This site posed a problem of mixed chemistry: its largely helical surface placed exposed isoleucine and methionine side chains among aspartates and glutamates. Covering nonpolar groups is generally favorable, but stripping water from nearby carboxylates is costly unless they get a partner in return.

The target was a DUF6794 domain-containing protein from Candidatus Accumulibacter, possibly just one domain of it: MKQKQWPATIDEAVGVVIATLSEEDKATISAMAESELIGLHMGLGAWIRNNLGLWSGNRSLLESTGAPNADDASMVIVEAVWERLREMVPKVH

The starting design was a 93-residue minibinder: SRLNLAPEEQVKVDKILARFKAIVDDKANRYGITSEESKEKLRRLGANFLLNDVGAHGGKPKFTRKAIRAFFRFLHKAVMKERARLKKLGLIQ

Backbone model:
């Protein structure tokens, strides 16, 4: 059984997340106002915490975020995803 | 008080408040804090964080990325303090 290889940096984590997102989800996230990003904590944020090893030994990623816990760290990554998507997907509507 | 929100802004504030409540409940549960009294205490602390932001910005939720991360640091401290209090009283393990 191959061991799961987690991203070790924010940039790697952002790449993994974006590769997972549908085009519809990318459009939705990129259109969100900054004040609305907290709303992703229980969905995308939870996925990041559970699938990128923030509870289970991905110390490199946790340290990369500079955050003291998984809840804070996942929001750093959510914010980075949001910023990356705004740079990639034009806001035409 | 001084908060007279336009209907659109009231909807935004209510949505963010609901997210805060869900986040507080989820984190409290993860740390063994199950009493409704303790959860209501933590919910009020979290809600005051948002309402201070809204009040400081003329009824508009500016809740920036910096504010979101400050909220999570604040919430973590509040949850750990309440957990410690309950442990000292013998009410949780």
């Amino acid at each position: 059984m191959k061991q799961k290889q987690w991203p070790a940096t924010i940039d790697e984590a952002v790449g993994v997340v974006i590769a997972t997102l549908s085009e519809e989800d990318k459009a939705t996230i990129s259109a969100m106002a900054e004040s609305e990003l907290i709303g992703l904590h229980m969905g995308l944020g939870a996925w990041i915490r559970n699938n990128l090893g923030l509870w289970s030994g991905n110390r490199s990623l946790l340290e990369s975020t500079g955050a003291p816990n998984a809840d804070d760290a996942s929001m750093v990554i959510v914010e980075a995803v949001w910023e990356r998507l705004r740079e990639m997907v034009p806001k035409v509507h | 008080s001084r908060l007279n929100l336009a209907p659109e802004e009231q909807v935004k504030v209510d949505k963010i408040l609901a997210r805060f409540k869900a986040i507080v409940d989820d984190k409290a549960n993860r740390y063994g804090i199950t009493s409704e009294e303790s959860k209501e205490k933590l919910r009020r602390l979290g809600a005051n964080f948002l309402l201070n932001d809204v009040g400081a910005h003329g009824g508009k939720p500016k809740f920036t990325r910096k504010a979101i991360r400050a909220f999570f640091r604040f919430l973590h401290k509040a949850v750990m303090k309440e957990r410690a209090r309950l442990k000292k009283l013998g009410l949780i393990q």

All structures and binding outcomes here were predicted in silico from a model's assessment of the interface, and none was measured. Each mutation was made in the binder and compared with the baseline, the best design up to that step.

## Step 1: Phe72 to Tyr

Phe72 to Tyr, in helix 3, was predicted to leave binding about the same and was not kept. The ring still lay against target Ile38, His41, Asp71 and Met75, and it added contact with Asp72 and a hydrogen bond to His41. That bond may only have repaid the cost of desolvating the hydroxyl.

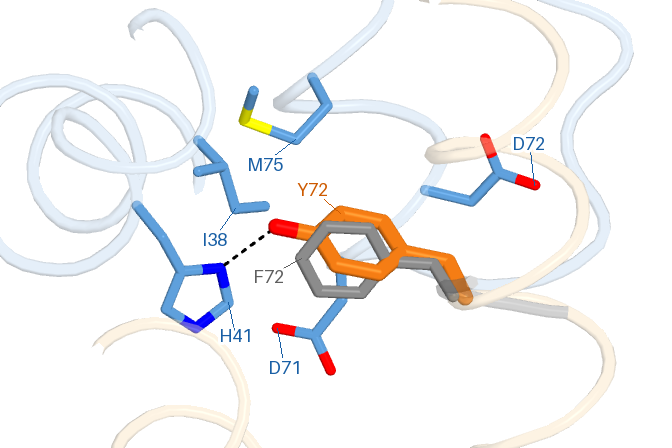
Phe72 to Tyr, with the old side chain gray, the new one orange, and target Ile38, His41, Asp71, Asp72 and Met75 blue. Dashes in these pictures mark polar contacts in a single prediction; the discussion ignores those that don't recur across predictions.

## Step 2: Arg19 to Ile

Arg19 to Ile, in helix 1, was predicted to strengthen binding greatly and entered the baseline. Arginine had contacted only target Gly39, while isoleucine also reached Ile38. A compact, uncharged side chain probably suited this nonpolar patch better than a long, charged one.

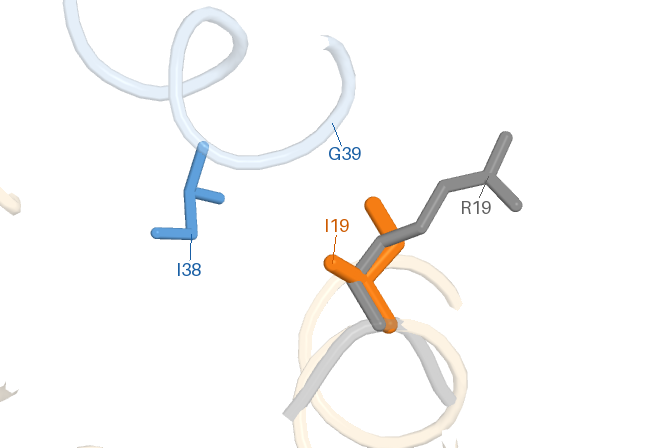
Arg19 to Ile, with target Ile38 and Gly39.

## Step 3: Pro61 to Val

Pro61 to Val, in the loop before helix 3, far outperformed the baseline in silico and was kept. Both residues merely grazed target Ser35, so local contacts did not explain the gain. Binder Ile16 newly met target Ile38, suggesting that removing proline's backbone constraint let the binder settle differently.

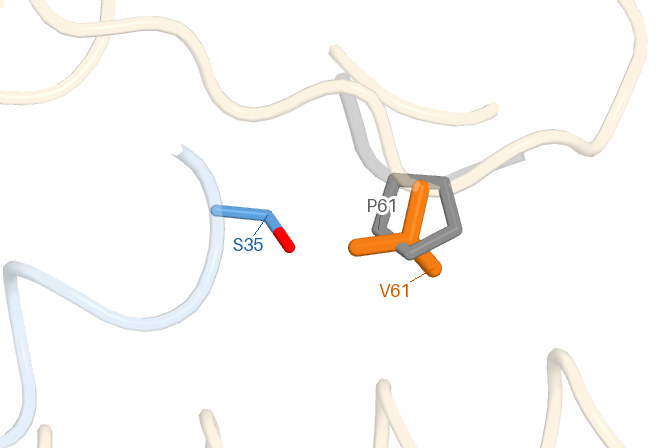
Pro61 to Val, with target Ser35.

## Step 4: Phe20 to Ile

Phe20 to Ile, in helix 1, was expected to help and was carried forward. By then the phenylalanine only brushed target Ile38, as did its replacement. Binder Phe71 gained contact with that residue while binder Ile16 lost it, so the benefit may have come from repacking around a smaller side chain.

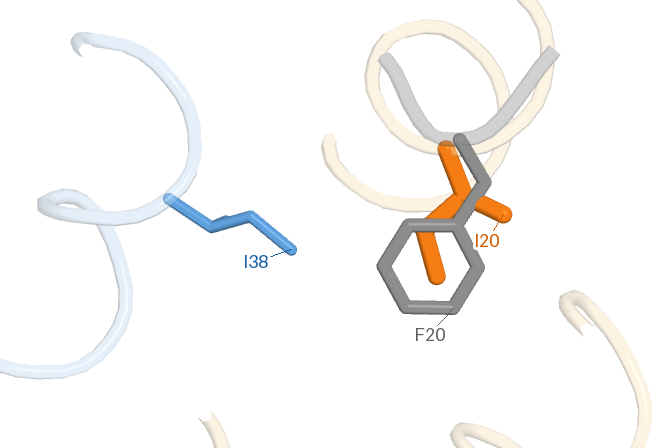
Phe20 to Ile, with target Ile38.

## Step 5: Phe63 to Asp

Phe63 to Asp, in the loop, was predicted to weaken binding sharply and was discarded. The ring had covered target Ser35 and Ile38, whereas aspartate lost both and put a negative charge near Glu34. Binder Arg65 also lost its backbone hydrogen bond to target Glu34 and its contact with Trp82. Lost packing and repulsion probably both contributed.

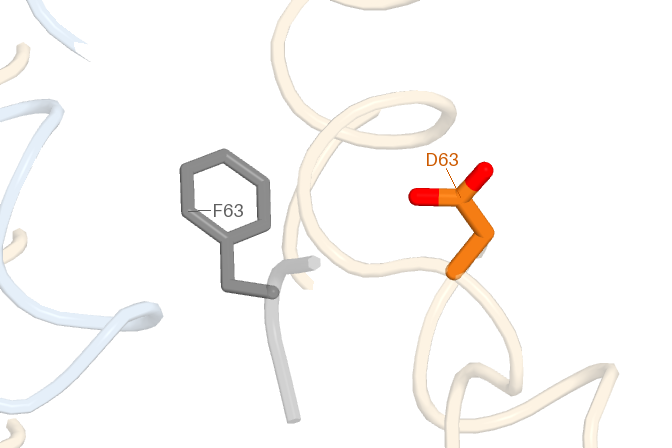
Phe63 to Asp, with the old binder overlaid on the new pose and no target residue near enough to draw.

## Step 6: Phe71 to Lys

Phe71 to Lys, in helix 3, badly underperformed in silico and was dropped. Phenylalanine had rested against target Ile38, but lysine found no stable target partner. A flexible, charged side chain was presumably a poor substitute in this hydrophobic cluster.

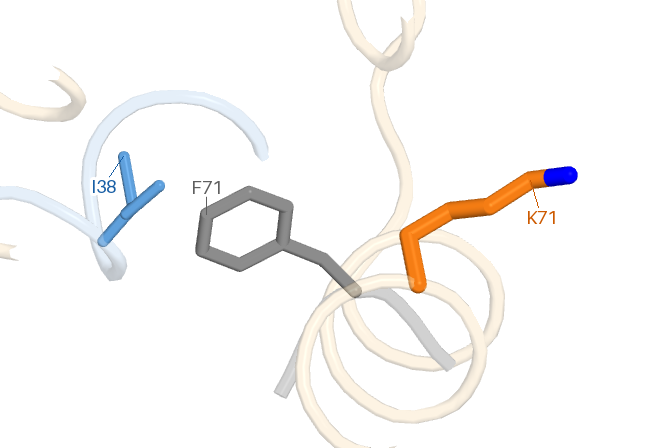
Phe71 to Lys, with target Ile38.

## Step 7: Thr64 to Asn

Thr64 to Asn, in the loop, was expected neither to help nor to hurt, so threonine stayed. Both small polar residues lay against target Glu34, apparently doing the same job.

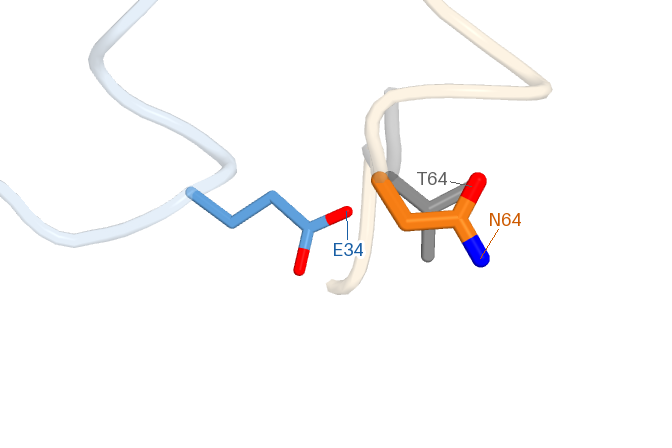
Thr64 to Asn, with target Glu34.

## Step 8: Lys27 to Tyr

Lys27 to Tyr, in helix 1, was expected to hurt severely and was rejected. A salt bridge to target Asp71 gave way to a hydrogen bond and packing, and binder His76 lost contact with target Asn69. A new salt bridge from binder Arg73 to target Asp72 did not compensate, suggesting that positive charge mattered specifically beside Asp71.

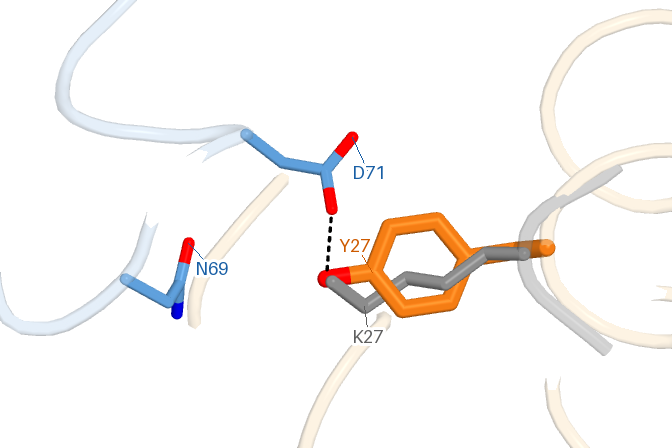
Lys27 to Tyr, with target Asn69 and Asp71.

## Step 9: Ile19 to Thr

Ile19 to Thr roughly matched the baseline in silico, and isoleucine remained. Threonine lost target Gly39 but held Ile38. The gain in step 2 therefore seemed to reflect reaching Ile38 or removing arginine, more than a need for a purely hydrophobic residue.

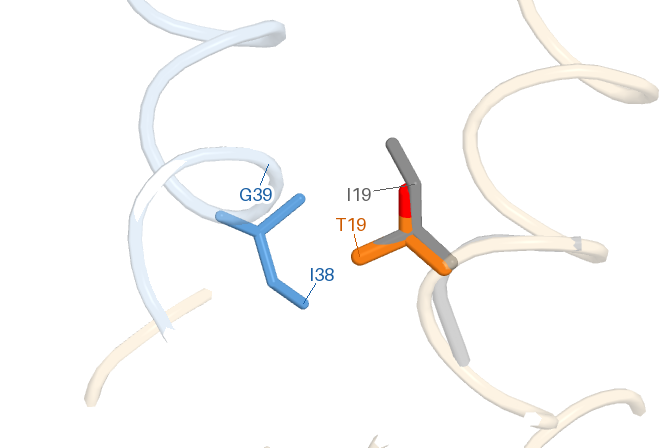
Ile19 to Thr, with target Ile38 and Gly39.

## Step 10: Phe72 to Leu

Phe72 to Leu made little difference to predicted binding and was not adopted. Leucine kept target His41 and Met75 and traded Ile38 for Asp72, while binder Ile68 picked up target Leu37. Together with step 1, this suggested that nonpolar bulk sufficed, aromatic or not.

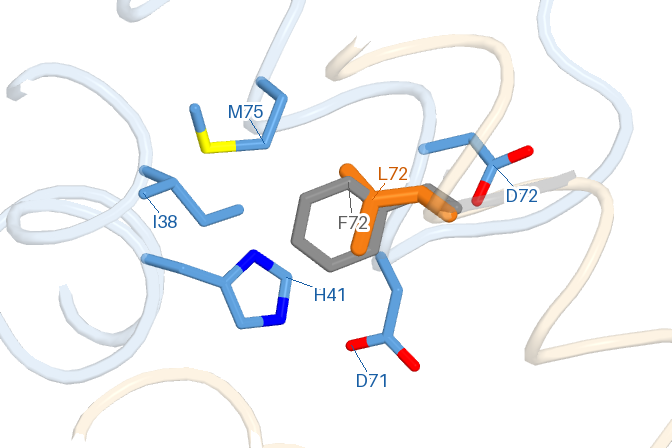
Phe72 to Leu, with target Ile38, His41, Asp71, Asp72 and Met75.

## Step 11: Thr64 to Ser

Thr64 to Ser was neutral in silico, leaving the baseline unchanged. Serine, a methyl group smaller, only skimmed target Glu34, so threonine's closer contact probably contributed little.

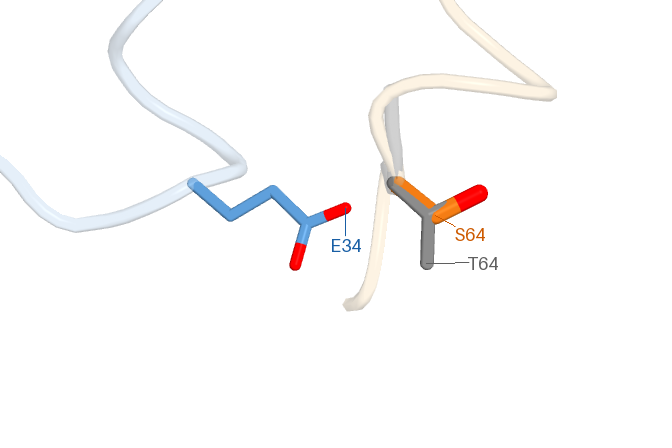
Thr64 to Ser, with target Glu34.

## Step 12: Phe63 to Met

Phe63 to Met was predicted to bind about as well as the baseline and was not kept. Methionine retained target Ser35 but lost Ile38, while binder Ile68 gained target Leu37. Unlike aspartate, it preserved nonpolar bulk and brought no negative charge, which may explain the tolerance.

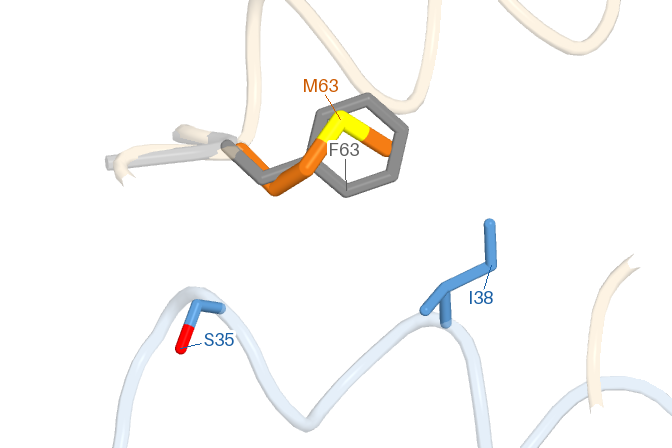
Phe63 to Met, with target Ser35 and Ile38.

## Step 13: His57 to Asn

His57 to Asn, in helix 2, had no clear predicted effect and was set aside. Consistent with that, neither residue made lasting contact with the target.

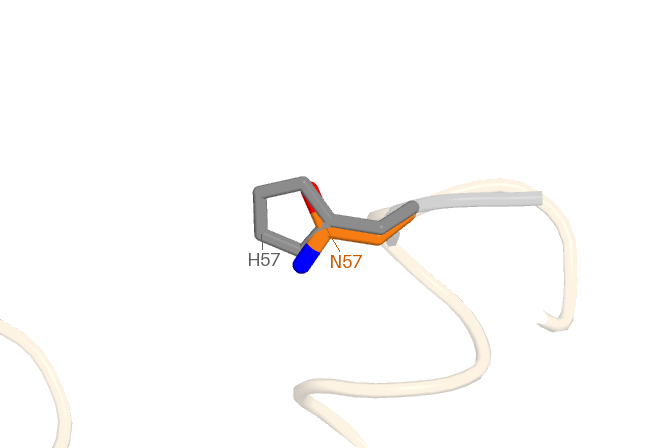
His57 to Asn, with no target residue near enough to draw.

## Step 14: Asp26 to Phe

Asp26 to Phe, in helix 1, was predicted to weaken binding and was discarded. Both residues contacted target Met42, normally a good partner for a ring. As in step 8, binder His76 lost target Asn69 and binder Arg73 paired with target Asp72. That hinted at a shifted pose, but the contacts did not settle the cause.

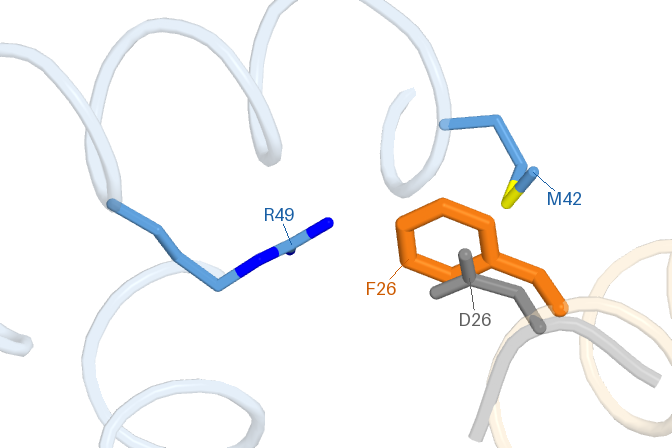
Asp26 to Phe, with target Met42 and Arg49.

## Step 15: Lys62 to His

Lys62 to His, in the loop, performed on a par with the baseline in silico, so lysine stayed. Either side chain made only glancing contact with target Ser35.

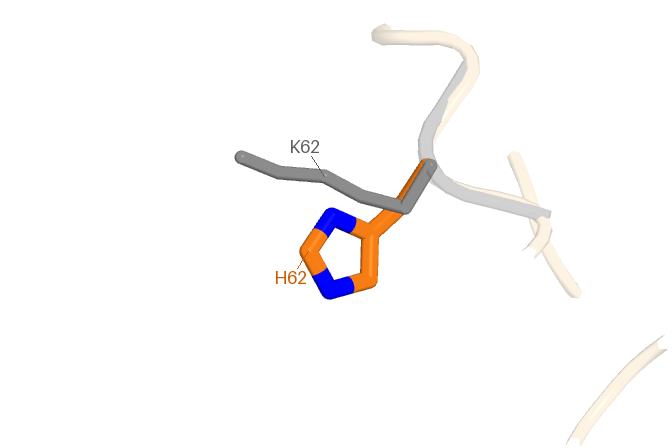
Lys62 to His, with no target residue close enough to show.

## Step 16: Lys62 to Ile

Lys62 to Ile left predicted binding essentially unchanged and was not retained. Contact with target Ser35 remained marginal, suggesting that neither charge nor hydrophobicity mattered much here.

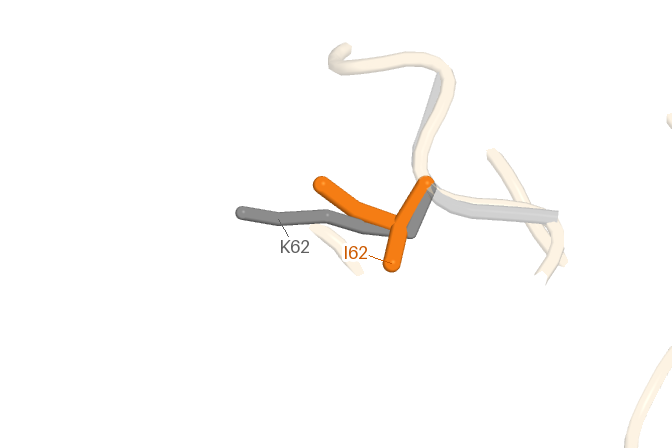
Lys62 to Ile, with no target residue within drawing range.

## Step 17: Arg73 to Ser

Arg73 to Ser, in helix 3, was expected to make little difference, and the baseline stood. Both residues hardly reached target Asp72, so the mutation cost no salt bridge.

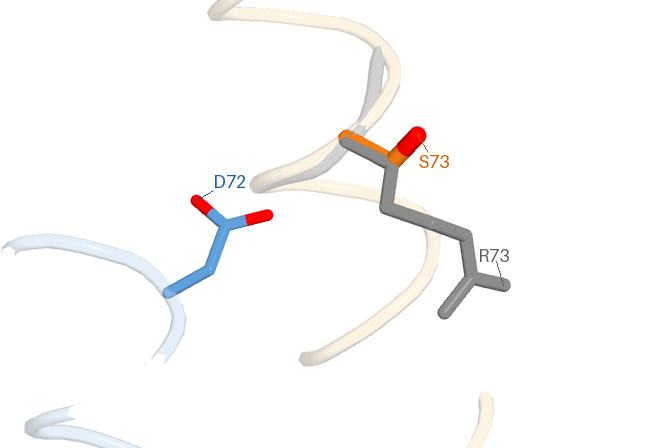
Arg73 to Ser, with target Asp72.

## Step 18: Ala56 to Lys

Ala56 to Lys, in helix 2, came out about level in silico and was not kept. Neither residue engaged the target consistently, leaving the added charge without a partner there.

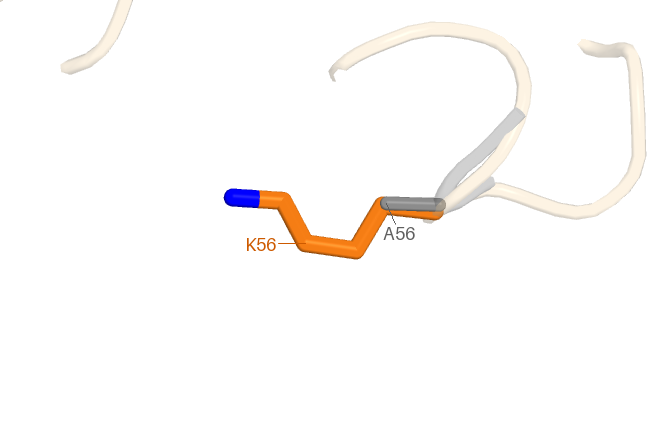
Ala56 to Lys, with no target residue near enough to show.

## What the predictions favored

The best design combined Arg19 to Ile, Pro61 to Val and Phe20 to Ile. It far outperformed the start in silico, and its interface was predicted with confidence.

Its sequence was: SRLNLAPEEQVKVDKILAIIKAIVDDKANRYGITSEESKEKLRRLGANFLLNDVGAHGGKVKFTRKAIRAFFRFLHKAVMKERARLKKLGLIQ

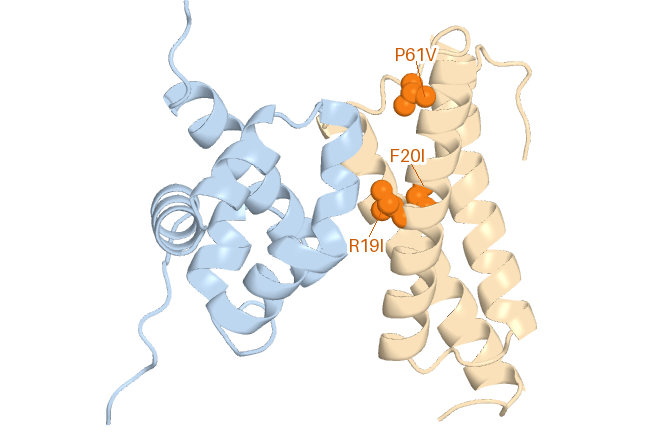
The final complex, with the target pale blue, the binder pale orange and the side chains that differ from the start as orange spheres.

The predictions favored a mostly nonpolar cluster around target Ile38, formed by binder Ile19, Ile23, Phe63, Ile68, Phe71 and Phe72. Position 19 suited a compact, branched residue, position 63 accepted Phe or Met, and position 72 accepted Phe, Tyr or Leu. Binder Ile20 and Val61 appeared to help indirectly.

Around that cluster, the favored design met the target's acids with positive charges: binder Lys27 and Arg30 with target Asp71, binder Arg65 with target Glu34 and Glu83, and binder Arg69 with target Glu79. Of these, only Lys27 was tested by mutation. Binder positions 56, 57, 62, 64 and 73 tolerated what was tried. The predictions argued against putting charge in place of the binder's Phe63 or Phe71, giving up the Lys27 salt bridge, or adding a bulky ring at position 26.